# Designing a minibinder against a Burkholderiales HIT domain protein

Our target was a HIT domain-containing protein from Burkholderiales, possibly one domain of a longer chain. The site was a helix near its C-terminus, together with a neighbouring strand from near its N-terminus.

The target sequence: MSCPLCEGDGGFVVARTPQFRVVRVVDGDEAQRFPAFYRLIWSAHVAEFSDLSVTDRHACMDAVTEIERTLRSLLAPTKVNIASLGNVVPHLHWHVVARFDWDSHFPAPIWAMPQRELGGPAVERLPLALARVDAAVLHSLTIAIR

The 90-residue starting minibinder: SIKEEIIKREKEILEYLEQLLELLEEKELDPEEIKKIAEKLAKISGKNDLYRRLAYYIKEAVKEEGDEEFREILIEVFEVYIEKLEEKLQ

The two are predicted to dock like this:
Amino acid sequence: MSCPLCEGDGGFVVARTPQFRVVRVVDGDEAQRFPAFYRLIWSAHVAEFSDLSVTDRHACMDAVTEIERTLRSLLAPTKVNIASLGNVVPHLHWHVVARFDWDSHFPAPIWAMPQRELGGPAVERLPLALARVDAAVLHSLTIAIR
Amino acid sequence: SIKEEIIKREKEILEYLEQLLELLEEKELDPEEIKKIAEKLAKISGKNDLYRRLAYYIKEAVKEEGDEEFREILIEVFEVYIEKLEEKLQ
């Protein structure tokens, strides 16, 4: 059985350590509707969060926290959503998504039914270019994990 | 040998990182020189290598000269990557 997160990067790589990588989702409707949508993807093929050691669980959640803090600081979102699902791809990964009360799904989860249509591209409503946000995520992780 | 080639490549990467850091720290940015060196760094870096990502970010940072915060965070990132690579090469 092939795993797409073992065989590919799973998005536009923003940061990488031996334990995990952080990517931004860049393909499909999700990226268009939620332009500040990141995933932390564990390097090893592990299905569940409790399969990680205490040290690795801390490293994982500290990194998720840094992504959240960066998105809050730069984008002032209405909320940041954090989730680990994995029903389709049972390889441990964490979604971190900046949510705005104007986005197509607010207040519903991004995987539910849309609540509204946007008049133009969601990315144009962000206060910063995505390259700037990506670099800040890399910076935050680089400093915190040092 | 393969080991000697890896070390040579990493030393070359280190030189580009150091040149880019110096250029980022100047009072007046030189976007054309930064772009030139960033392209050289990207060329010797693997497709999904973070050095290639650093080259991408610095080119983005100099497109609009007024983004001082972008420049400042990249200076800190470059300092960490230079330090790590220097330690590895010792």
């Amino acid at each position: 059985m092939s795993c797409p997160l073992c065989e590919g990067d799973g998005g536009f790589v923003v940061a990488r350590t031996p334990q995990f990588r952080v990517v931004r989702v860049v393909d499909g409707d999700e990226a268009q509707r939620f332009p500040a949508f990141y995933r932390l993807i564990w390097s090893a093929h592990v299905a569940e969060f409790s399969d990680l050691s205490v040290t690795d669980r801390h490293a994982c959640m500290d990194a998720v926290t840094e992504i959240e803090r960066t998105l809050r600081s730069l984008l002032a979102p209405t909320k940041v959503n954090i989730a680990s699902l994995g029903n389709v791809v049972p390889h441990l990964h964490w979604h971190v998504v900046a949510r705005f009360d104007w986005d197509s799904h607010f207040p519903a989860p991004i995987w539910a039914m849309p609540q509204r249509e946007l008049g133009g591209p969601a990315v144009e409503r962000l206060p910063l270019a995505l390259a700037r946000v990506d670099a800040a995520v890399l910076h935050s992780l680089t400093i915190a994990i040092r | 040998s393969i080991k000697e080639e890896i070390i040579k490549r990493e030393k070359e990467i280190l030189e580009y990182l150091e040149q880019l850091l110096e250029l980022l720290e100047e009072k007046e940015l030189d976007p054309e020189e930064i772009k030139k060196i960033a392209e050289k760094l990207a060329k010797i870096s693997g497709k999904n290598d973070l050095y290639r990502r650093l080259a991408y970010y610095i080119k983005e940072a100099v497109k609009e000269e007024g983004d001082e915060e972008f420049r400042e965070i990249l200076i800190e990132v470059f300092e960490v990557y230079i330090e790590k690579l220097e330690e590895k090469l010792q």

Every structure and binding verdict came from a computed prediction of the interface, not a measurement.

At the start, the binder's third helix met the target strand at F12 and V13 and reached across to A131, D134, A135 and L138 on the target helix. Its fourth helix ran along the target from R132, past H139, to R146. In each round, a script edited the best design so far, the current lead.

## Round 1: L50Q

We began on the binder's third helix, where L50 rested against target L138. With L50Q, predicted affinity rose, and this became the current lead.

The glutamine made no lasting target contact. Nearby, binder D49 gained a salt bridge to target R16, though it also approached the like-charged target D9. Binder N48, Y56 and V77 lost contacts with target D9, A131 and L138, respectively. The benefit may have been indirect, through a resettling of the loop.

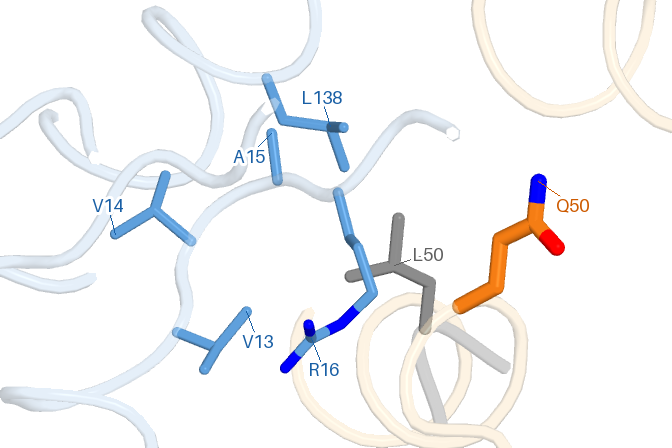
L50Q near target V13, R16 and L138, with the old side chain gray, the new one orange and target residues blue. In every panel, a dashed line is a polar contact in that particular model; some don't hold up in repeat predictions, and the text doesn't count them.

## Round 2: F70E

Binder F70, on the fourth helix, lay against target R132 and A135. F70E made it an acid, and predicted affinity fell sharply.

The binder could no longer be placed reliably. Even with an arginine nearby, glutamate was probably a poor cover for this nonpolar patch.

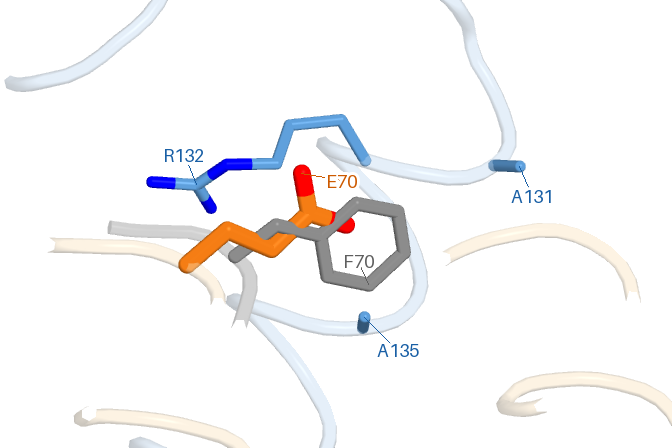
F70E, overlaid on the earlier pose, beside target A131, R132 and A135.

## Round 3: E69Q

Next door, binder E69 leaned on target R132 and formed a salt bridge with it. E69Q removed the charge. Predicted binding was essentially unchanged, and the edit was not kept.

Q69 hydrogen-bonded to the same arginine, while binder Y56 regained target A131. Apparently a neutral polar partner could stand in for the acid.

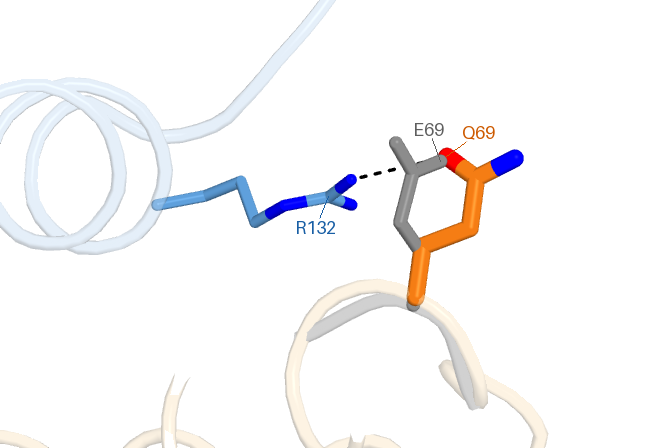
E69Q beside target R132.

## Round 4: F70Y

F70Y added a single hydroxyl to the binder ring covering target R132 and A135. The variant ranked far lower than the current lead.

The tyrosine kept both contacts, binder E76 settled against target H139, and binder D49 lost target R16. These contacts did not clearly explain the drop, though burying a hydroxyl may have been costly.

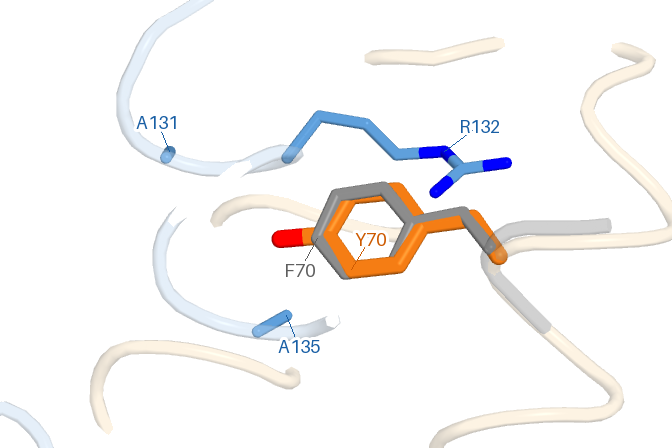
F70Y with target A131, R132 and A135.

## Round 5: E76W

Further along the fourth helix, binder E76 hydrogen-bonded to target H139. After E76W, predicted binding was greatly reduced.

No dependable binding arrangement emerged. The lost hydrogen bond, the bulk of tryptophan, or both could have been responsible.

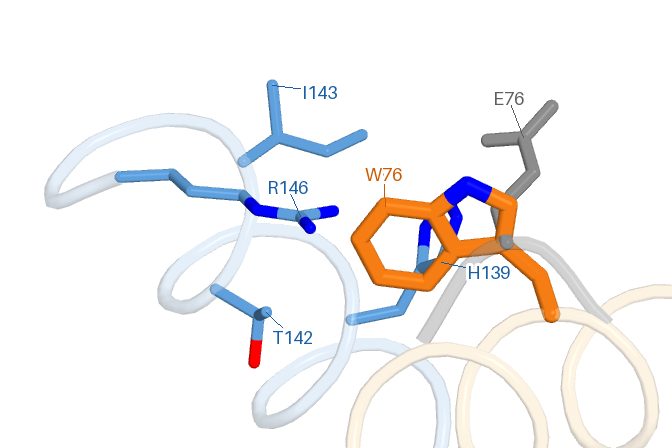
E76W near target H139, T142, I143 and R146.

## Round 6: Y56Q

Back on the third helix, Y56Q replaced the binder ring that met target F12. Predicted affinity decreased steeply.

Glutamine only grazed F12. In the binder's loop, N48 recovered its hydrogen bond to target D9, and D49 let go of target R16. The likeliest cost was the loss of ring-to-ring packing.

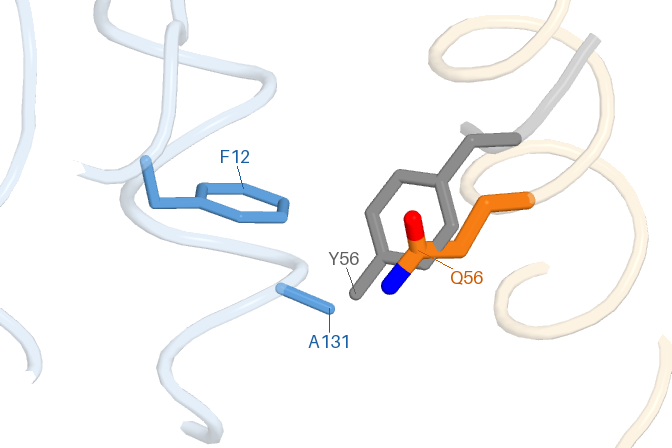
Y56Q beside target F12 and A131.

## Round 7: E76I

E76I exchanged the binder's hydrogen-bond partner for target H139 for a compact hydrophobic residue. This design ranked much lower.

Its position on the target was uncertain. With isoleucine faring like tryptophan, losing the polar glutamate looked a better explanation than bulk alone.

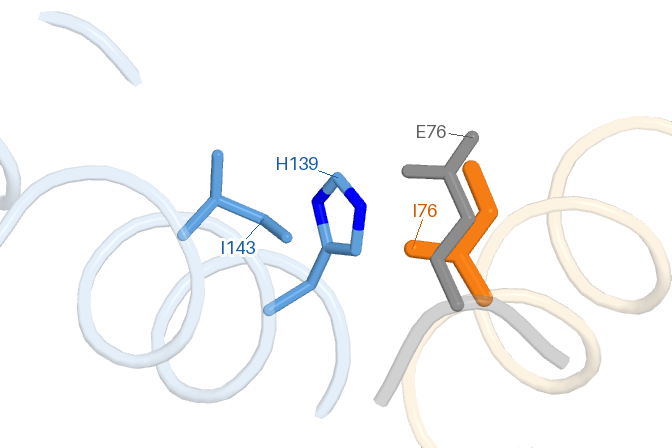
E76I near target H139 and I143.

## Round 8: D49L, I73V and E76F

Here three edits came together. D49L removed the binder's salt bridge to target R16, along with a like charge near target D9. I73V shortened a side chain touching target A135, A136 and H139, and E76F replaced the hydrogen bond partner of H139. Predicted affinity fell a long way.

The modelled complex was too uncertain to read contacts from. The earlier edits at binder position 76 made E76F a suspect, but its share could not be separated.

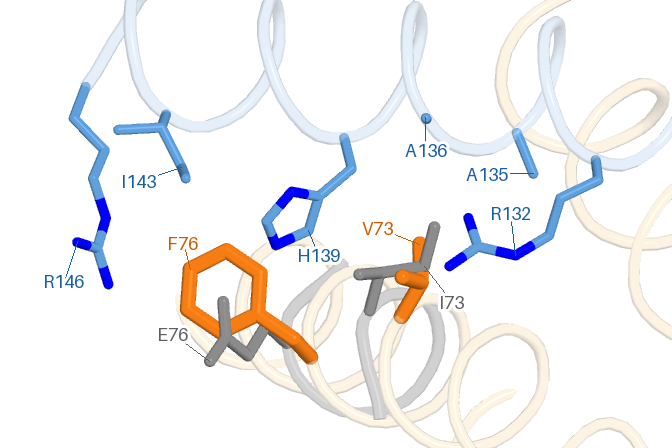
I73V and E76F with target A135, A136, H139 and I143.

## Round 9: Y57I, E69L and V77F

Binder Y57 lay across target D134, A135 and L138 and hydrogen-bonded to the backbone of target V14. Y57I came with E69L, at the salt bridge to target R132, and V77F, at a contact with target H139. Together they reduced predicted binding severely.

No trustworthy placement was found. A lost ring, a lost polar partner and crowding near H139 were all plausible causes.

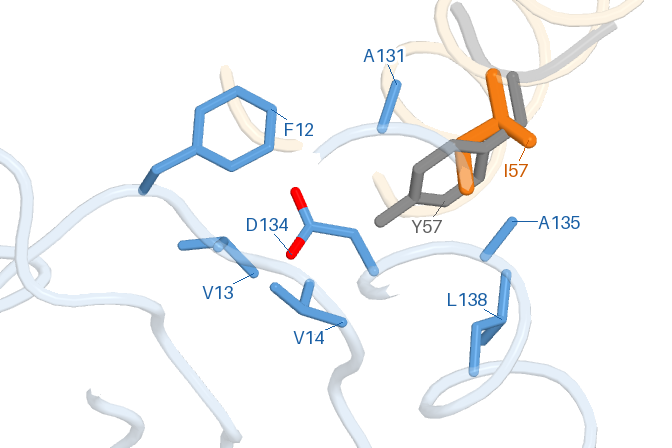
Y57I, overlaid on the earlier pose, near target V14, D134, A135 and L138.

## Round 10: Y56W, E69A and E76K

Y56W enlarged the binder ring against target F12, E69A removed the acid paired with target R132, and E76K reversed the charge facing target H139. The result was a large decrease in predicted affinity.

The binder found no well-defined seat. Losing both acids may have left it poorly matched to the arginine and histidine, although the larger ring could also have contributed.

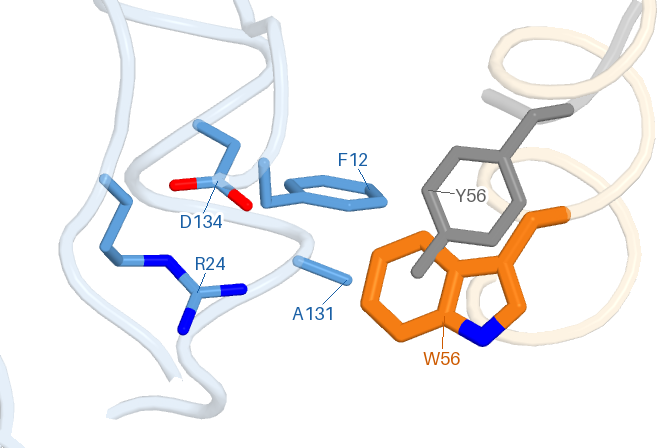
Y56W among target F12, R24, A131 and D134.

## Round 11: Y57F, E60D and E69Y

Y57F deleted the binder hydroxyl bonded to the backbone of target V14. E60D shortened the side chain touching target A131, and E69Y put a ring in place of the acid at target R132. Against the current lead, this trio ranked far lower.

The prediction gave no firm geometry, so the contacts could not tell us which edit was responsible.

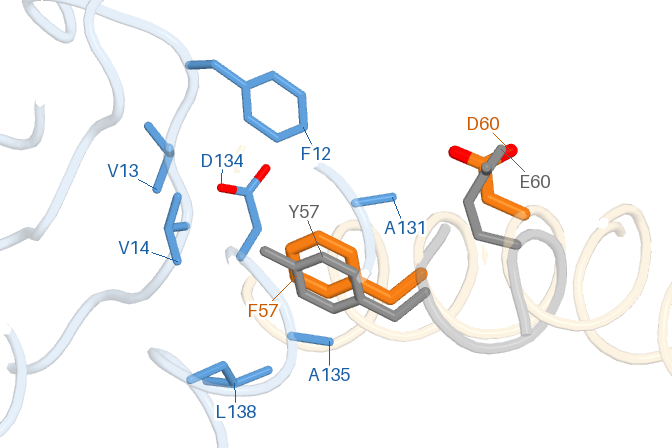
Y57F and E60D, overlaid on the earlier pose, near target V14, A131, D134 and L138.

## Round 12: Y56I

Y56I offered target F12 a branched aliphatic neighbour in place of the binder's tyrosine. Predicted affinity fell heavily.

Isoleucine still touched F12. Binder R53 gained packing and a backbone hydrogen bond at target V14, while binder D49 lost target R16. Taken with Y56Q, this suggested that the position needed something particular to tyrosine, perhaps its broad, flat ring.

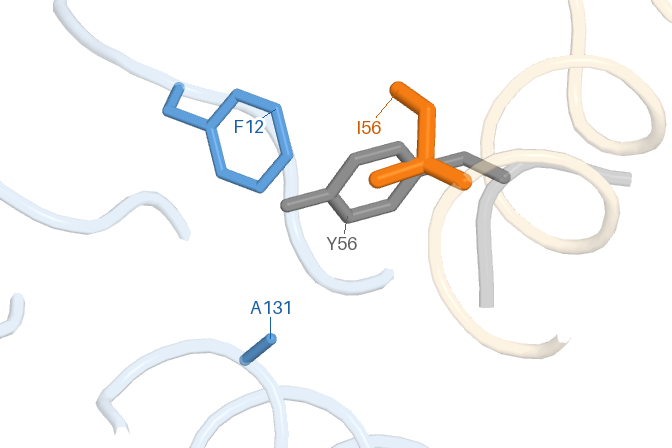
Y56I beside target F12 and A131.

## Round 13: Y57R, F70W and L74I

Y57R put a charge where the binder's ring spanned target V14, D134, A135 and L138. F70W enlarged the ring over target R132 and A135, and L74I reshaped a residue that only brushed A135. Predicted binding was strongly reduced.

No reliable complex resulted. Changing both rings around the small A135 may have spoiled the fit, but no edit was tested alone.

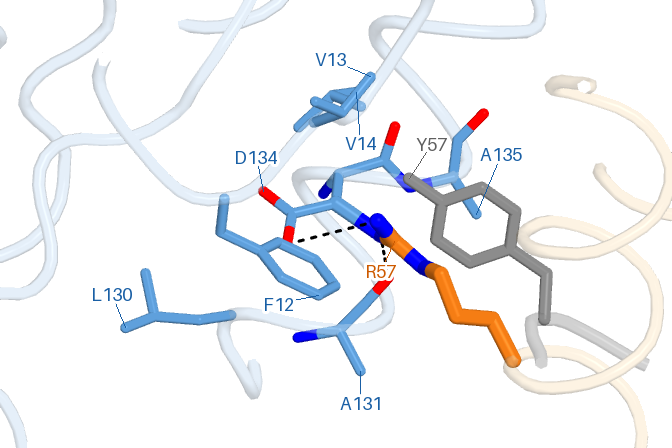
Y57R near target F12, V14, D134 and A135.

## Round 14: R53K, E69K and Y81W

Binder R53 lay against target F12 and hydrogen-bonded to the backbone of target V13. R53K was joined by E69K, at the salt bridge to target R132, and Y81W, at a contact with target T142. Predicted affinity decreased greatly.

The binding mode was left unresolved. Repulsion between binder K69 and target R132 was one reasonable guess.

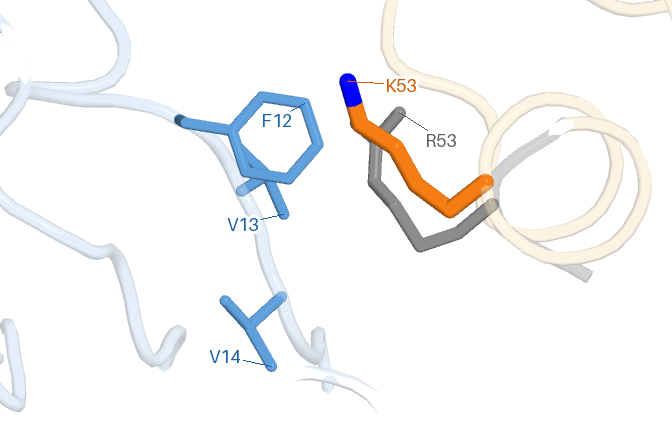
R53K beside target F12, V13 and V14.

## Round 15: R53H, I73V and V80A

Three binder side chains became shorter: R53H at target F12 and V13, I73V at target A135, A136 and H139, and V80A at target T142 and R146. The variant ranked much lower.

Binder H53 touched target V14, A15 and L138 instead, without the backbone hydrogen bond. V73 lost target A136, and A80 merely skimmed target T142 and I143. Binder Q50, D67 and V77 gained packing against target P18, R132 and L138, respectively, but this seemingly could not offset the losses.

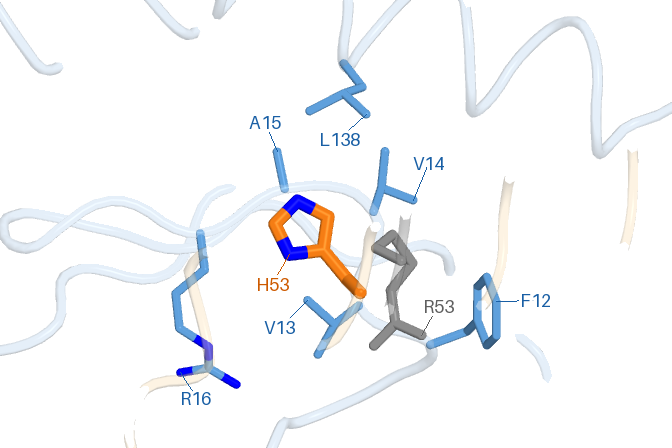
R53H with target F12 through R16 and L138.

## Round 16: I73Y

I73Y placed a ring where the binder's isoleucine covered target A135, A136 and H139. A large fall in predicted affinity followed.

Tyrosine kept A136 and H139 but lost A135. A rigid ring probably fitted the surface over these alanines less well than an aliphatic chain.

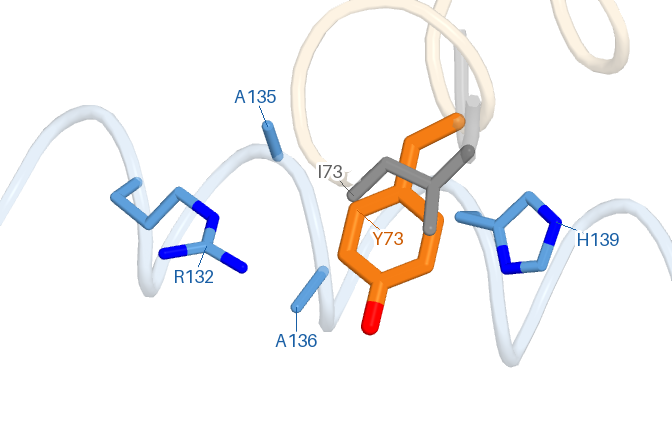
I73Y near target R132, A135, A136 and H139.

## Round 17: Y57F, I73M and L74M

Y57F removed the binder's hydrogen bond to the backbone of target V14. I73M changed the residue over target A135, A136 and H139, and L74M altered one that scarcely reached A135. Predicted binding improved, and this design became the current lead.

F57 nestled against target V14, D134, A135 and L138. M73 kept the isoleucine's partners, while M74 had no persistent target contact. Binder V77 regained target L138, and binder N48 made a backbone hydrogen bond with target R16. Binder D49 lost both its R16 salt bridge and its closeness to target D9.

A less polar ring and a flexible methionine may have packed more comfortably, but the credit belonged to the three edits jointly. The result also suggested that Y57F alone did not explain round 11, and that the D49 salt bridge was dispensable.

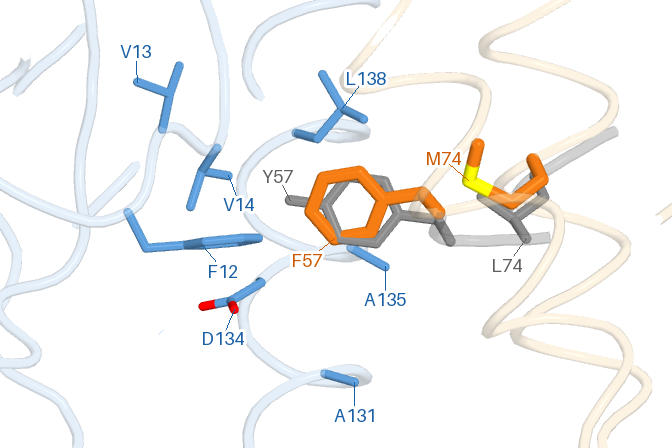
Y57F and L74M near target V14, D134, A135 and L138.

## The overall best design

The round 17 design was the best overall. It carried L50Q, Y57F, I73M and L74M, and ranked far higher than the start, with a confidently predicted interface.

Its sequence: SIKEEIIKREKEILEYLEQLLELLEEKELDPEEIKKIAEKLAKISGKNDQYRRLAYFIKEAVKEEGDEEFREMMIEVFEVYIEKLEEKLQ

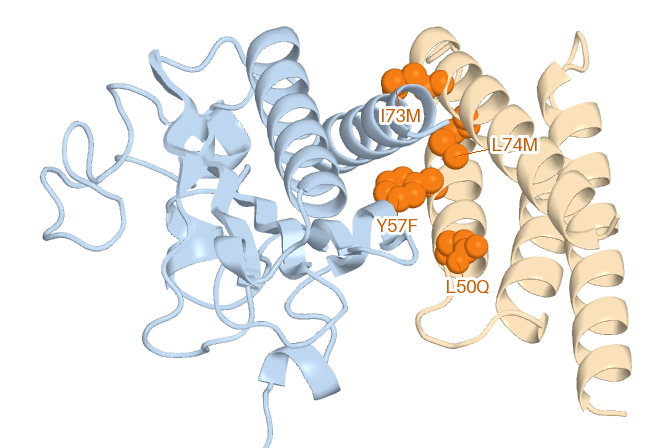
The whole final complex, with the target pale blue, the binder pale orange and side chains that differ from the start as orange spheres.

## What this target wanted from a binder

The predictions favored a nonpolar centre spanning the target's strand and helix. That meant binder Y56 against target F12, an aromatic residue at binder 57 between target V14 and L138, and binder F70 over target A131, R132 and A135. Isoleucine or methionine at binder 73 covered target A135, A136 and H139. Binder V77, V80 and Y81 extended the surface toward target T142, and binder R53 met the strand, though these four were only edited in combinations.

Around that centre, the predictions favored polar partners: glutamate at binder 76 for target H139, and binder D67 and E69 for target R132, with glutamine tolerated at 69. Glutamine was also preferred to leucine at binder 50, despite making no steady contact.

The changes to avoid, by these predictions, were losing the ring at binder 56, adding a charge or hydroxyl at 70, placing tyrosine at 73 and making 76 hydrophobic.